Biochemist: A lone cysteine lies among the arginines of this site on bacterial arsenate reductase. What suits such a positively charged surface?

The target sequence is: MSDITIYHNPRCSKSRATLALLQERGVSPAIVLYLDDPPDARELTDLLRKLGMRATQLVRRGEADYKAGGLDRESSDEQVLAAMAKHPKLIERPIVVRGERAVLGRPPENVLALLGE

The starting minibinder is: SLERLIAETKEKIKERDVKKTVSLLEQIYDVLEKMGKPQVAQYMKEIKYLIKELKKMPPEADPSENLADVKNVLDQVDFELN

The predicted pose of the binder on its target:
Amino acid sequence: MSDITIYHNPRCSKSRATLALLQERGVSPAIVLYLDDPPDARELTDLLRKLGMRATQLVRRGEADYKAGGLDRESSDEQVLAAMAKHPKLIERPIVVRGERAVLGRPPENVLALLGE
Amino acid sequence: SLERLIAETKEKIKERDVKKTVSLLEQIYDVLEKMGKPQVAQYMKEIKYLIKELKKMPPEADPSENLADVKNVLDQVDFELN
């Protein structure tokens, strides 16, 4: 098992289920508590590339910080990225990274693709 | 129509009607499957998972997190298709 990192929120059931699934498969991932240790814009850009996602696919539109950060349907990818860097609650979770690839653990079983399953 | 199903599902989420939410999600899943658009494929996986999670919840369990996840995934489907 190569280096695996999970961007984790312990209060999120999908984040906990994803971590549990990794542990069941014998993986001990590096854990980033991204609400305490938020990724900056460069790290988020790298995560989006590894996920194969646009910023609009990773942002949590239901968070109060979305509207308060000035975001709407017309916001650019750059504006959404900047908002997520400033307001880490906007970042959808969990993100699981293995080398140059990443998945969003929604559903948690998405991590199996990183494990070759 | 898909727009009508999504709007009705959001209303049932506000009412905290888990049973009706699941029924409507099943209909949404069927519509999305028939459409076959790749940009919603990842959300279809999440929808299927949420249907399963909501169906297995005991009646006394708090559905709030799962219902919020349903609303969020439907918002993403709507964003991708409009």

Structural biologist: None of these binders has been made or assayed, so structures and outcomes alike are predictions. From binder helix 3, Lys45 and Tyr49 rest against target Pro107, and Glu46 pairs with target Arg106. From helix 4, Glu65 hydrogen-bonds to target Ser13, next to that cysteine, while Asp69 forms salt bridges with target Lys14 and Arg106.

Biochemist: The first step mutates the binder with p.Glu46Arg + p.Glu65Pro. What happens?

Structural biologist: It ranks far worse, and the start remains the working design. No reliable pose emerges. Arginine may repel target Arg106, and proline cannot reproduce glutamate's hydrogen bonds to target Ser13, but their effects aren't separable.

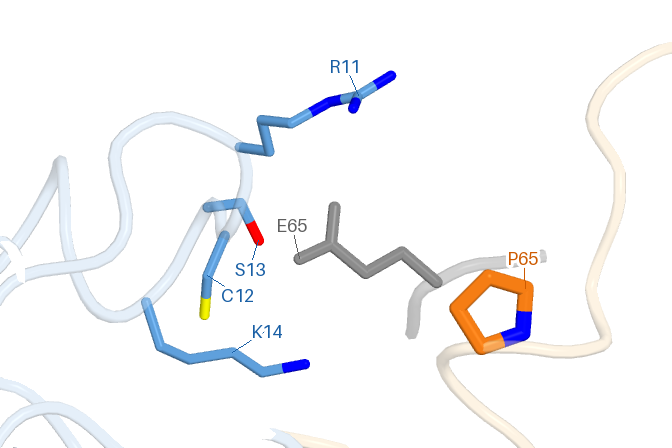
Binder p.Glu65Pro near target Arg11, Cys12, Ser13 and Lys14, with the old side chain gray, the new one orange and target residues blue. The close-ups each come from a single predicted structure, whose polar contacts are dashed; the discussion ignores those that don't recur across predictions.

Biochemist: What about p.Glu80Lys, on helix 4?

Structural biologist: Predicted binding is reduced, so Glu80 stays. Either residue only grazes target Gln57, while binder Gln76 trades its hydrogen bond to target Arg61 for the Val59 backbone. Added positive charge may be unwelcome here.

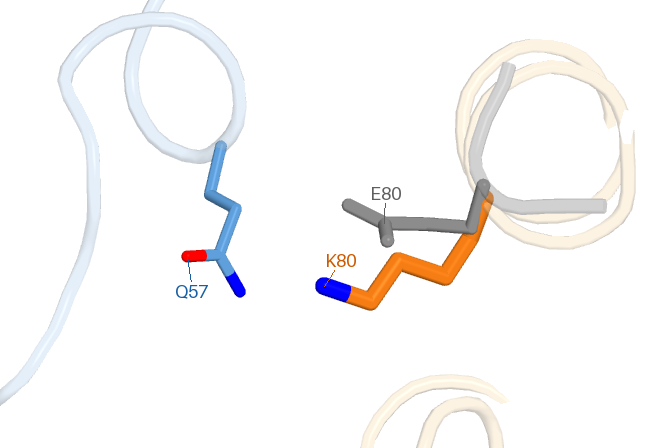
Binder p.Glu80Lys beside target Gln57.

Biochemist: And p.Tyr43Ala + p.Tyr49Ala, on helix 3?

Structural biologist: Computed binding goes down sharply, and both tyrosines stay. Tyr49 covers target Lys14, Pro107 and Pro108, whereas alanine reaches only Pro107. A new salt bridge from binder Glu53 to target Lys14 doesn't compensate. Tyr43 has little contact to lose, so I suspect position 49, without proof.

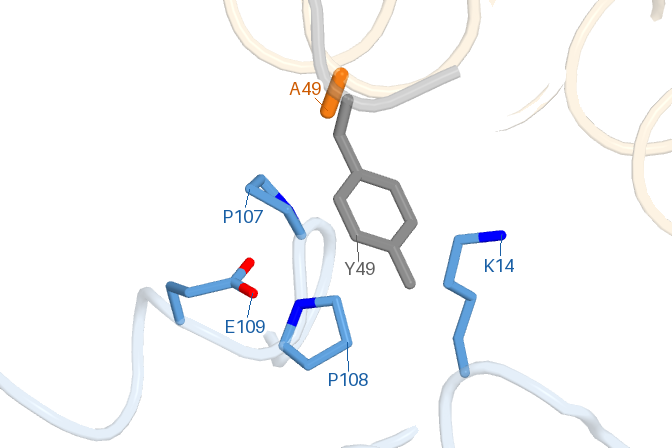
Binder p.Tyr49Ala with target Lys14, Pro107, Pro108 and Glu109.

Biochemist: How does p.Arg4Asn + p.Asn72Gln fare?

Structural biologist: It ranks better and becomes the working design. On helix 4, Asn72 only skims target Arg60 and Gly62, but glutamine, a methylene longer, hydrogen-bonds to the Gly62 backbone. That reach is a plausible cause. Position 4, on helix 1, makes no lasting target contact either way, though it could contribute indirectly.

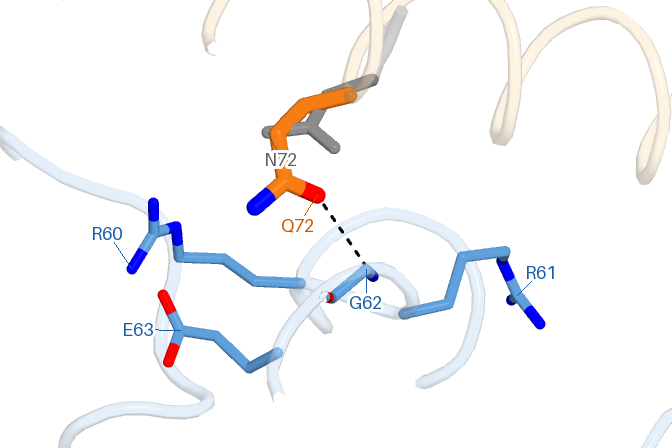
Binder p.Asn72Gln with target Arg60, Arg61, Gly62 and Glu63.

Biochemist: What does p.Asn66Tyr do on helix 4?

Structural biologist: Computed binding goes down, so it is dropped. Asparagine's hydrogen bond to target Lys14 gives way to a glancing contact with target Ser13. That loss may outweigh the packing and salt bridge that binder Glu46 gains with the same lysine.

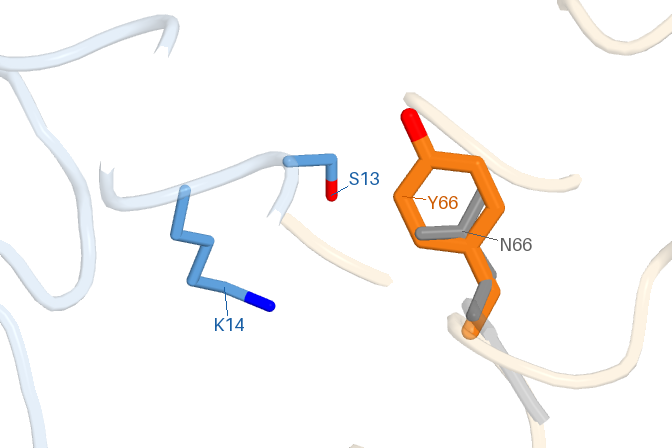
Binder p.Asn66Tyr beside target Ser13 and Lys14.

Biochemist: And p.Glu46Phe?

Structural biologist: Predicted binding is improved, and Phe46 joins the working design. Glutamate packs and forms a salt bridge with target Arg106; phenylalanine gives up the charge but lies against target Lys14, Arg106 and Pro107. Lysine and arginine have long hydrocarbon stems, which together with proline probably make a good seat for a ring.

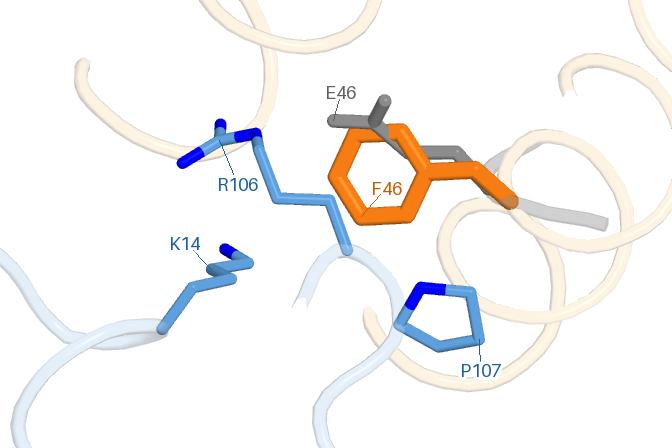
Binder p.Glu46Phe with target Lys14, Arg106 and Pro107.

Biochemist: What comes of p.Ala68Asp, on helix 4?

Structural biologist: Predicted binding is essentially unchanged, and Ala68 stays. Alanine has no persistent partner, while aspartate forms a salt bridge with target Arg60. The attraction may only just repay the cost of stripping water from the charges.

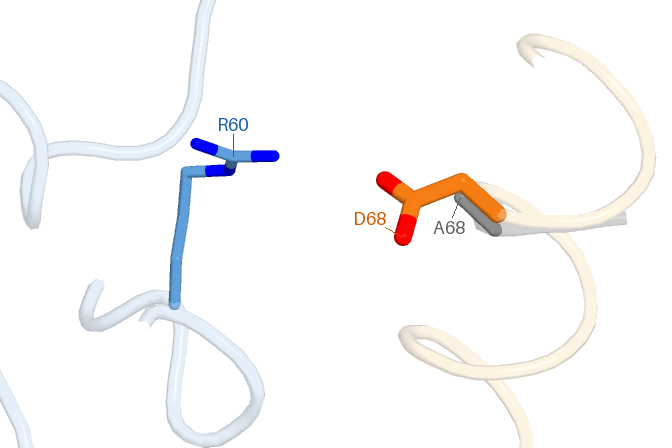
Binder p.Ala68Asp beside target Arg60.

Biochemist: How about p.Glu65Asp + p.Asn66Tyr?

Structural biologist: The pair ranks worse and is set aside. Asp65 keeps the hydrogen bonds to target Ser13 and adds a salt bridge to target Lys14, but no longer packs against the serine. Tyr66 leans on that lysine instead of hydrogen-bonding to it. Tyrosine is unfavorable alone in the earlier step, so I can't single out the shorter acid.

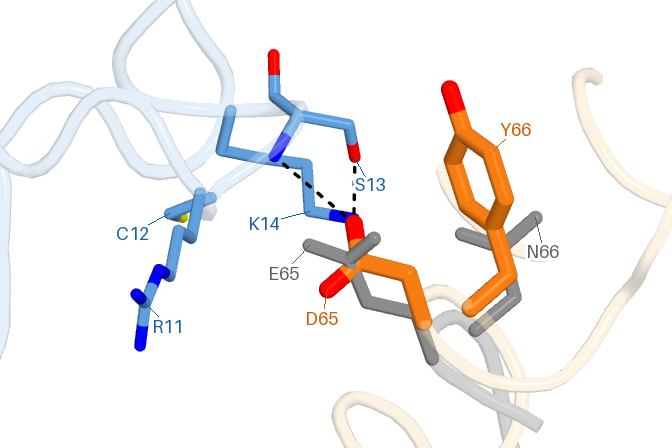
Binder p.Glu65Asp + p.Asn66Tyr with target Arg11, Cys12, Ser13 and Lys14.

Biochemist: Farther along helix 4, what about p.Gln76Ser?

Structural biologist: It ranks about the same and isn't adopted. Glutamine hydrogen-bonds to target Arg61 and the Thr56 backbone, while serine merely brushes Arg61. Those bonds apparently add little net benefit.

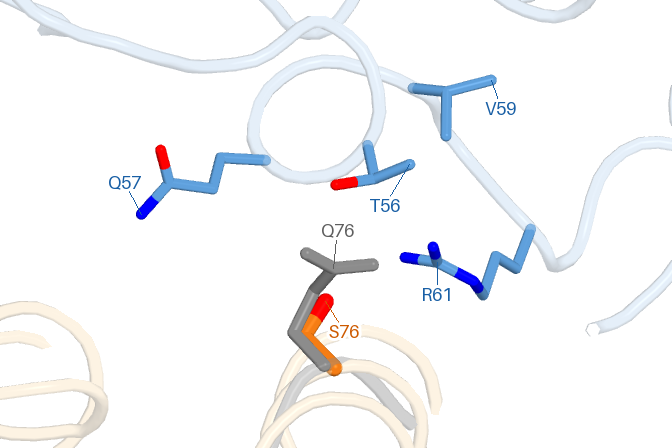
Binder p.Gln76Ser with target Thr56, Gln57, Val59 and Arg61.

Biochemist: And p.Gln42Leu + p.Glu65Lys?

Structural biologist: Predicted binding is greatly reduced, and neither is kept. The variant can't be placed with confidence. Gln42, on helix 3, has only marginal contacts to lose, so the likelier cause is replacing target Ser13's partner with a positive charge near target Lys14.

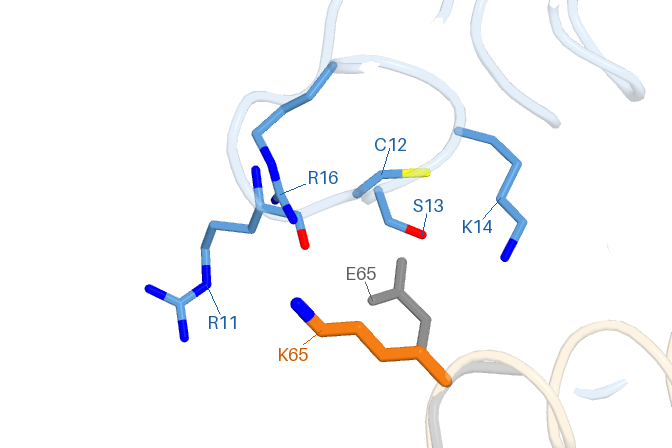
Binder p.Glu65Lys, overlaid on the earlier design's pose, with target Arg11, Cys12, Ser13, Lys14 and Arg16.

Biochemist: Where does p.Phe46Asp + p.Glu65Ile land?

Structural biologist: It ranks far worse, so the working design stands. Asp46 forms salt bridges with target Lys14 and Arg106 but loses the ring's packing against Lys14 and Pro107. Ile65 forfeits the hydrogen bonds to target Ser13. Binder Lys45 and Asn66 also lose theirs, to target Asn110 and Lys14 respectively. Charge pairing seems unable to cover all that.

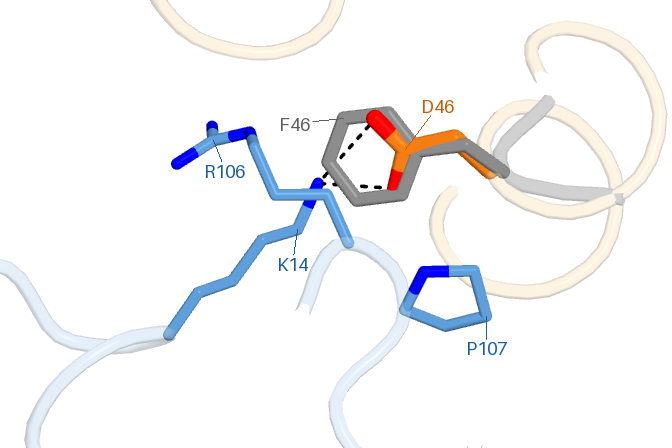
Binder p.Phe46Asp with target Lys14, Arg106 and Pro107.

Biochemist: What follows from p.Phe46Arg + p.Gln72Asn?

Structural biologist: Computed binding goes down, and both are discarded. Of the ring's partners, Arg46 retains only target Arg106, a like charge. The shorter Asn72 loses the hydrogen bond to target Gly62's backbone. Either could be responsible.

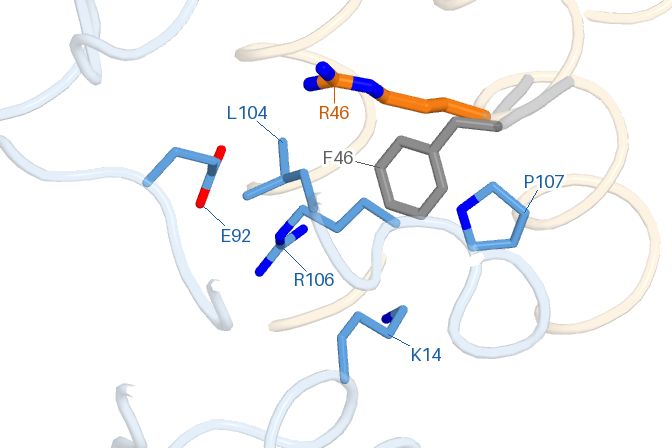
Binder p.Phe46Arg with target Lys14, Glu92, Leu104, Arg106 and Pro107.

Biochemist: And p.Gln42Tyr?

Structural biologist: The ranking hardly moves, so Gln42 remains. Glutamine just reaches target Met53 and Gln57, while tyrosine settles against Met53. Aromatic rings often suit methionine, but this contact brings no evident gain.

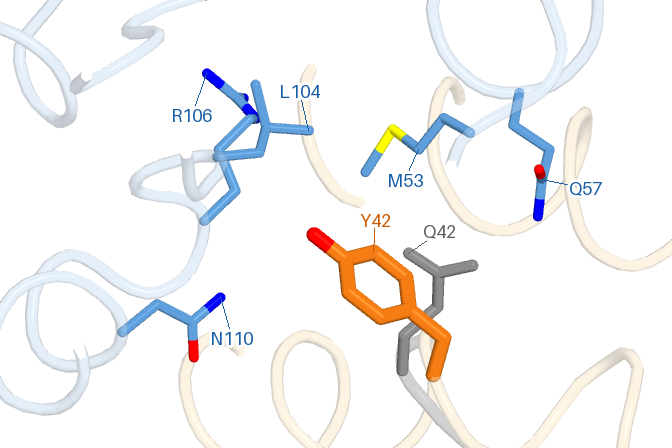
Binder p.Gln42Tyr with target Met53, Gln57, Leu104, Arg106 and Asn110.

Biochemist: What happens with p.Asn66Trp + p.Phe79Leu, both on helix 4?

Structural biologist: Computed binding goes up, and both enter the working design. Trp66 packs against target Lys14 in place of a hydrogen bond, and binder Glu65 gains a salt bridge to that lysine. Leu79 only skims target Thr56, Arg61 and Arg73, giving up phenylalanine's packing there and a backbone hydrogen bond to Arg73. Binder Gln72 switches from target Gly62's backbone to Val59's, and binder Gln76 loses its bond to target Arg61. Gains around the lysine may dominate, but neither mutation is seen alone.

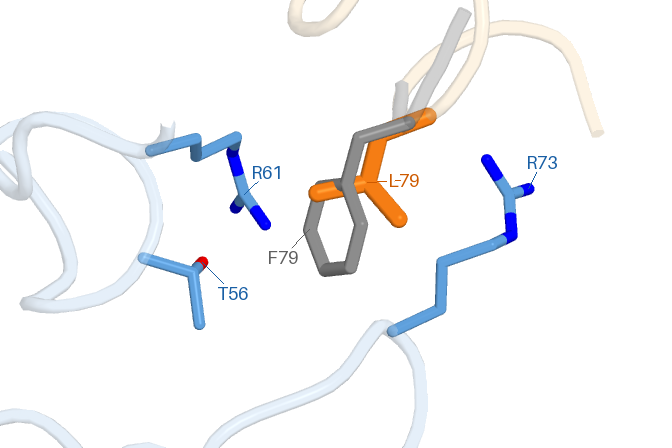
Binder p.Phe79Leu with target Thr56, Arg61 and Arg73.

Biochemist: How does p.Phe46Leu + p.Glu65Ala compare?

Structural biologist: It ranks far worse and isn't carried forward. With no trustworthy pose, I can only infer why: alanine's side chain cannot bond to target Ser13 or Lys14, and leucine offers less flat surface than phenylalanine.

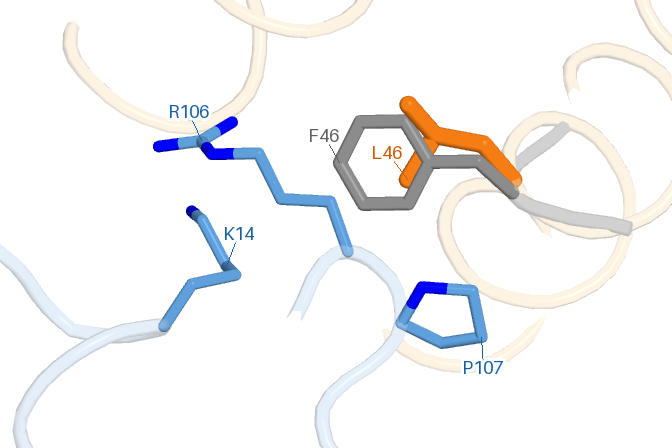
Binder p.Phe46Leu, overlaid on the earlier design's pose, with target Lys14, Arg106 and Pro107.

Biochemist: And p.Trp66Met + p.Asp69Glu?

Structural biologist: Predicted binding is much reduced, so Trp66 and Asp69 stay. Methionine loses tryptophan's hold on target Lys14. Glu69 preserves the salt bridges to target Lys14 and Arg106, even adding packing against the lysine. However, binder Glu65 loses its salt bridge and its packing against target Ser13, and binder Gln72 lets go of target Val59. The missing ring or the longer acid may unsettle the neighborhood.

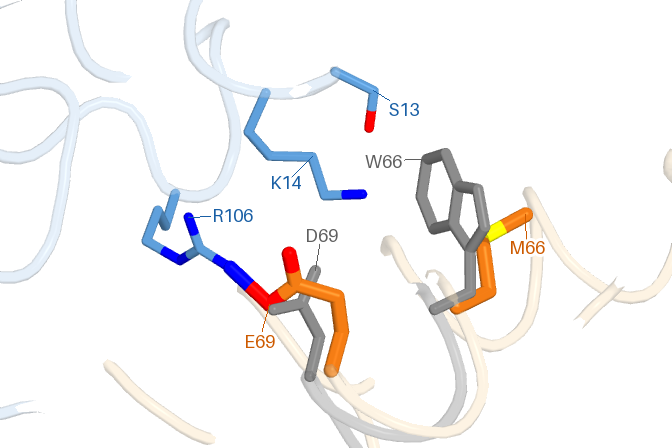
Binder p.Trp66Met + p.Asp69Glu with target Ser13, Lys14 and Arg106.

Biochemist: What about p.Gln76Tyr + p.Asn82Trp?

Structural biologist: That ranks worse and is left out. Gln76's contacts with target Thr56 and Gln57 give way to tyrosine's hydrogen bonds with target Glu92 and the Val59 backbone, while binder Gln72 shifts from that valine to that glutamate. In the terminal loop, position 82 goes from brushing target Arg73 to bonding it through its own backbone. These contacts don't readily explain the decline.

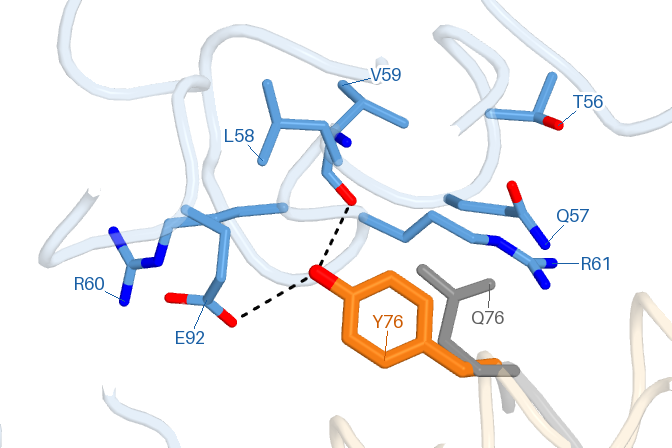
Binder p.Gln76Tyr with target Thr56 through Arg61, and Glu92.

Biochemist: Which design is best overall?

Structural biologist: The one carrying p.Arg4Asn + p.Glu46Phe + p.Asn66Trp + p.Asn72Gln + p.Phe79Leu. It ranks far better than the start and has a confidently predicted interface.

Its sequence is: SLENLIAETKEKIKERDVKKTVSLLEQIYDVLEKMGKPQVAQYMKFIKYLIKELKKMPPEADPSEWLADVKQVLDQVDLELN

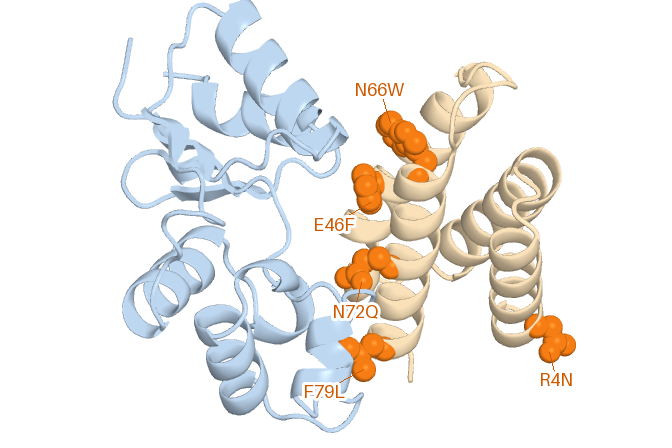
The whole final complex, with the target pale blue, the binder pale orange and side chains that differ from the start as orange spheres.

Biochemist: So what does this target want from a binder?

Structural biologist: The predictions favor aromatic packing around target Lys14, Arg106 and Pro107, with acids alongside. Binder Phe46 is the clearest case, since it helps as a single mutation. Tyr49 and Trp66 have support only from paired changes, and not every ring will do: both variants with Tyr66 rank worse.

They also favor binder Glu65 against target Ser13 and Lys14. Every replacement ranks worse, least severely with aspartate, though each comes with another mutation. Binder Asp69 bridges target Lys14 and Arg106, and glutamine at 72 appears to reach the target's loop backbone better than asparagine. In the final model, binder Asp78 and Glu80 pair with target Arg73 and Arg54 respectively.

The predictions argue against positive charge at binder positions 46, 65 and 80, and against removing the central rings. Extra contacts at 42 or 68 bring no clear gain, and serine is tolerated at 76. Even on this basic surface, a well-seated ring can do more for predicted binding than another salt bridge.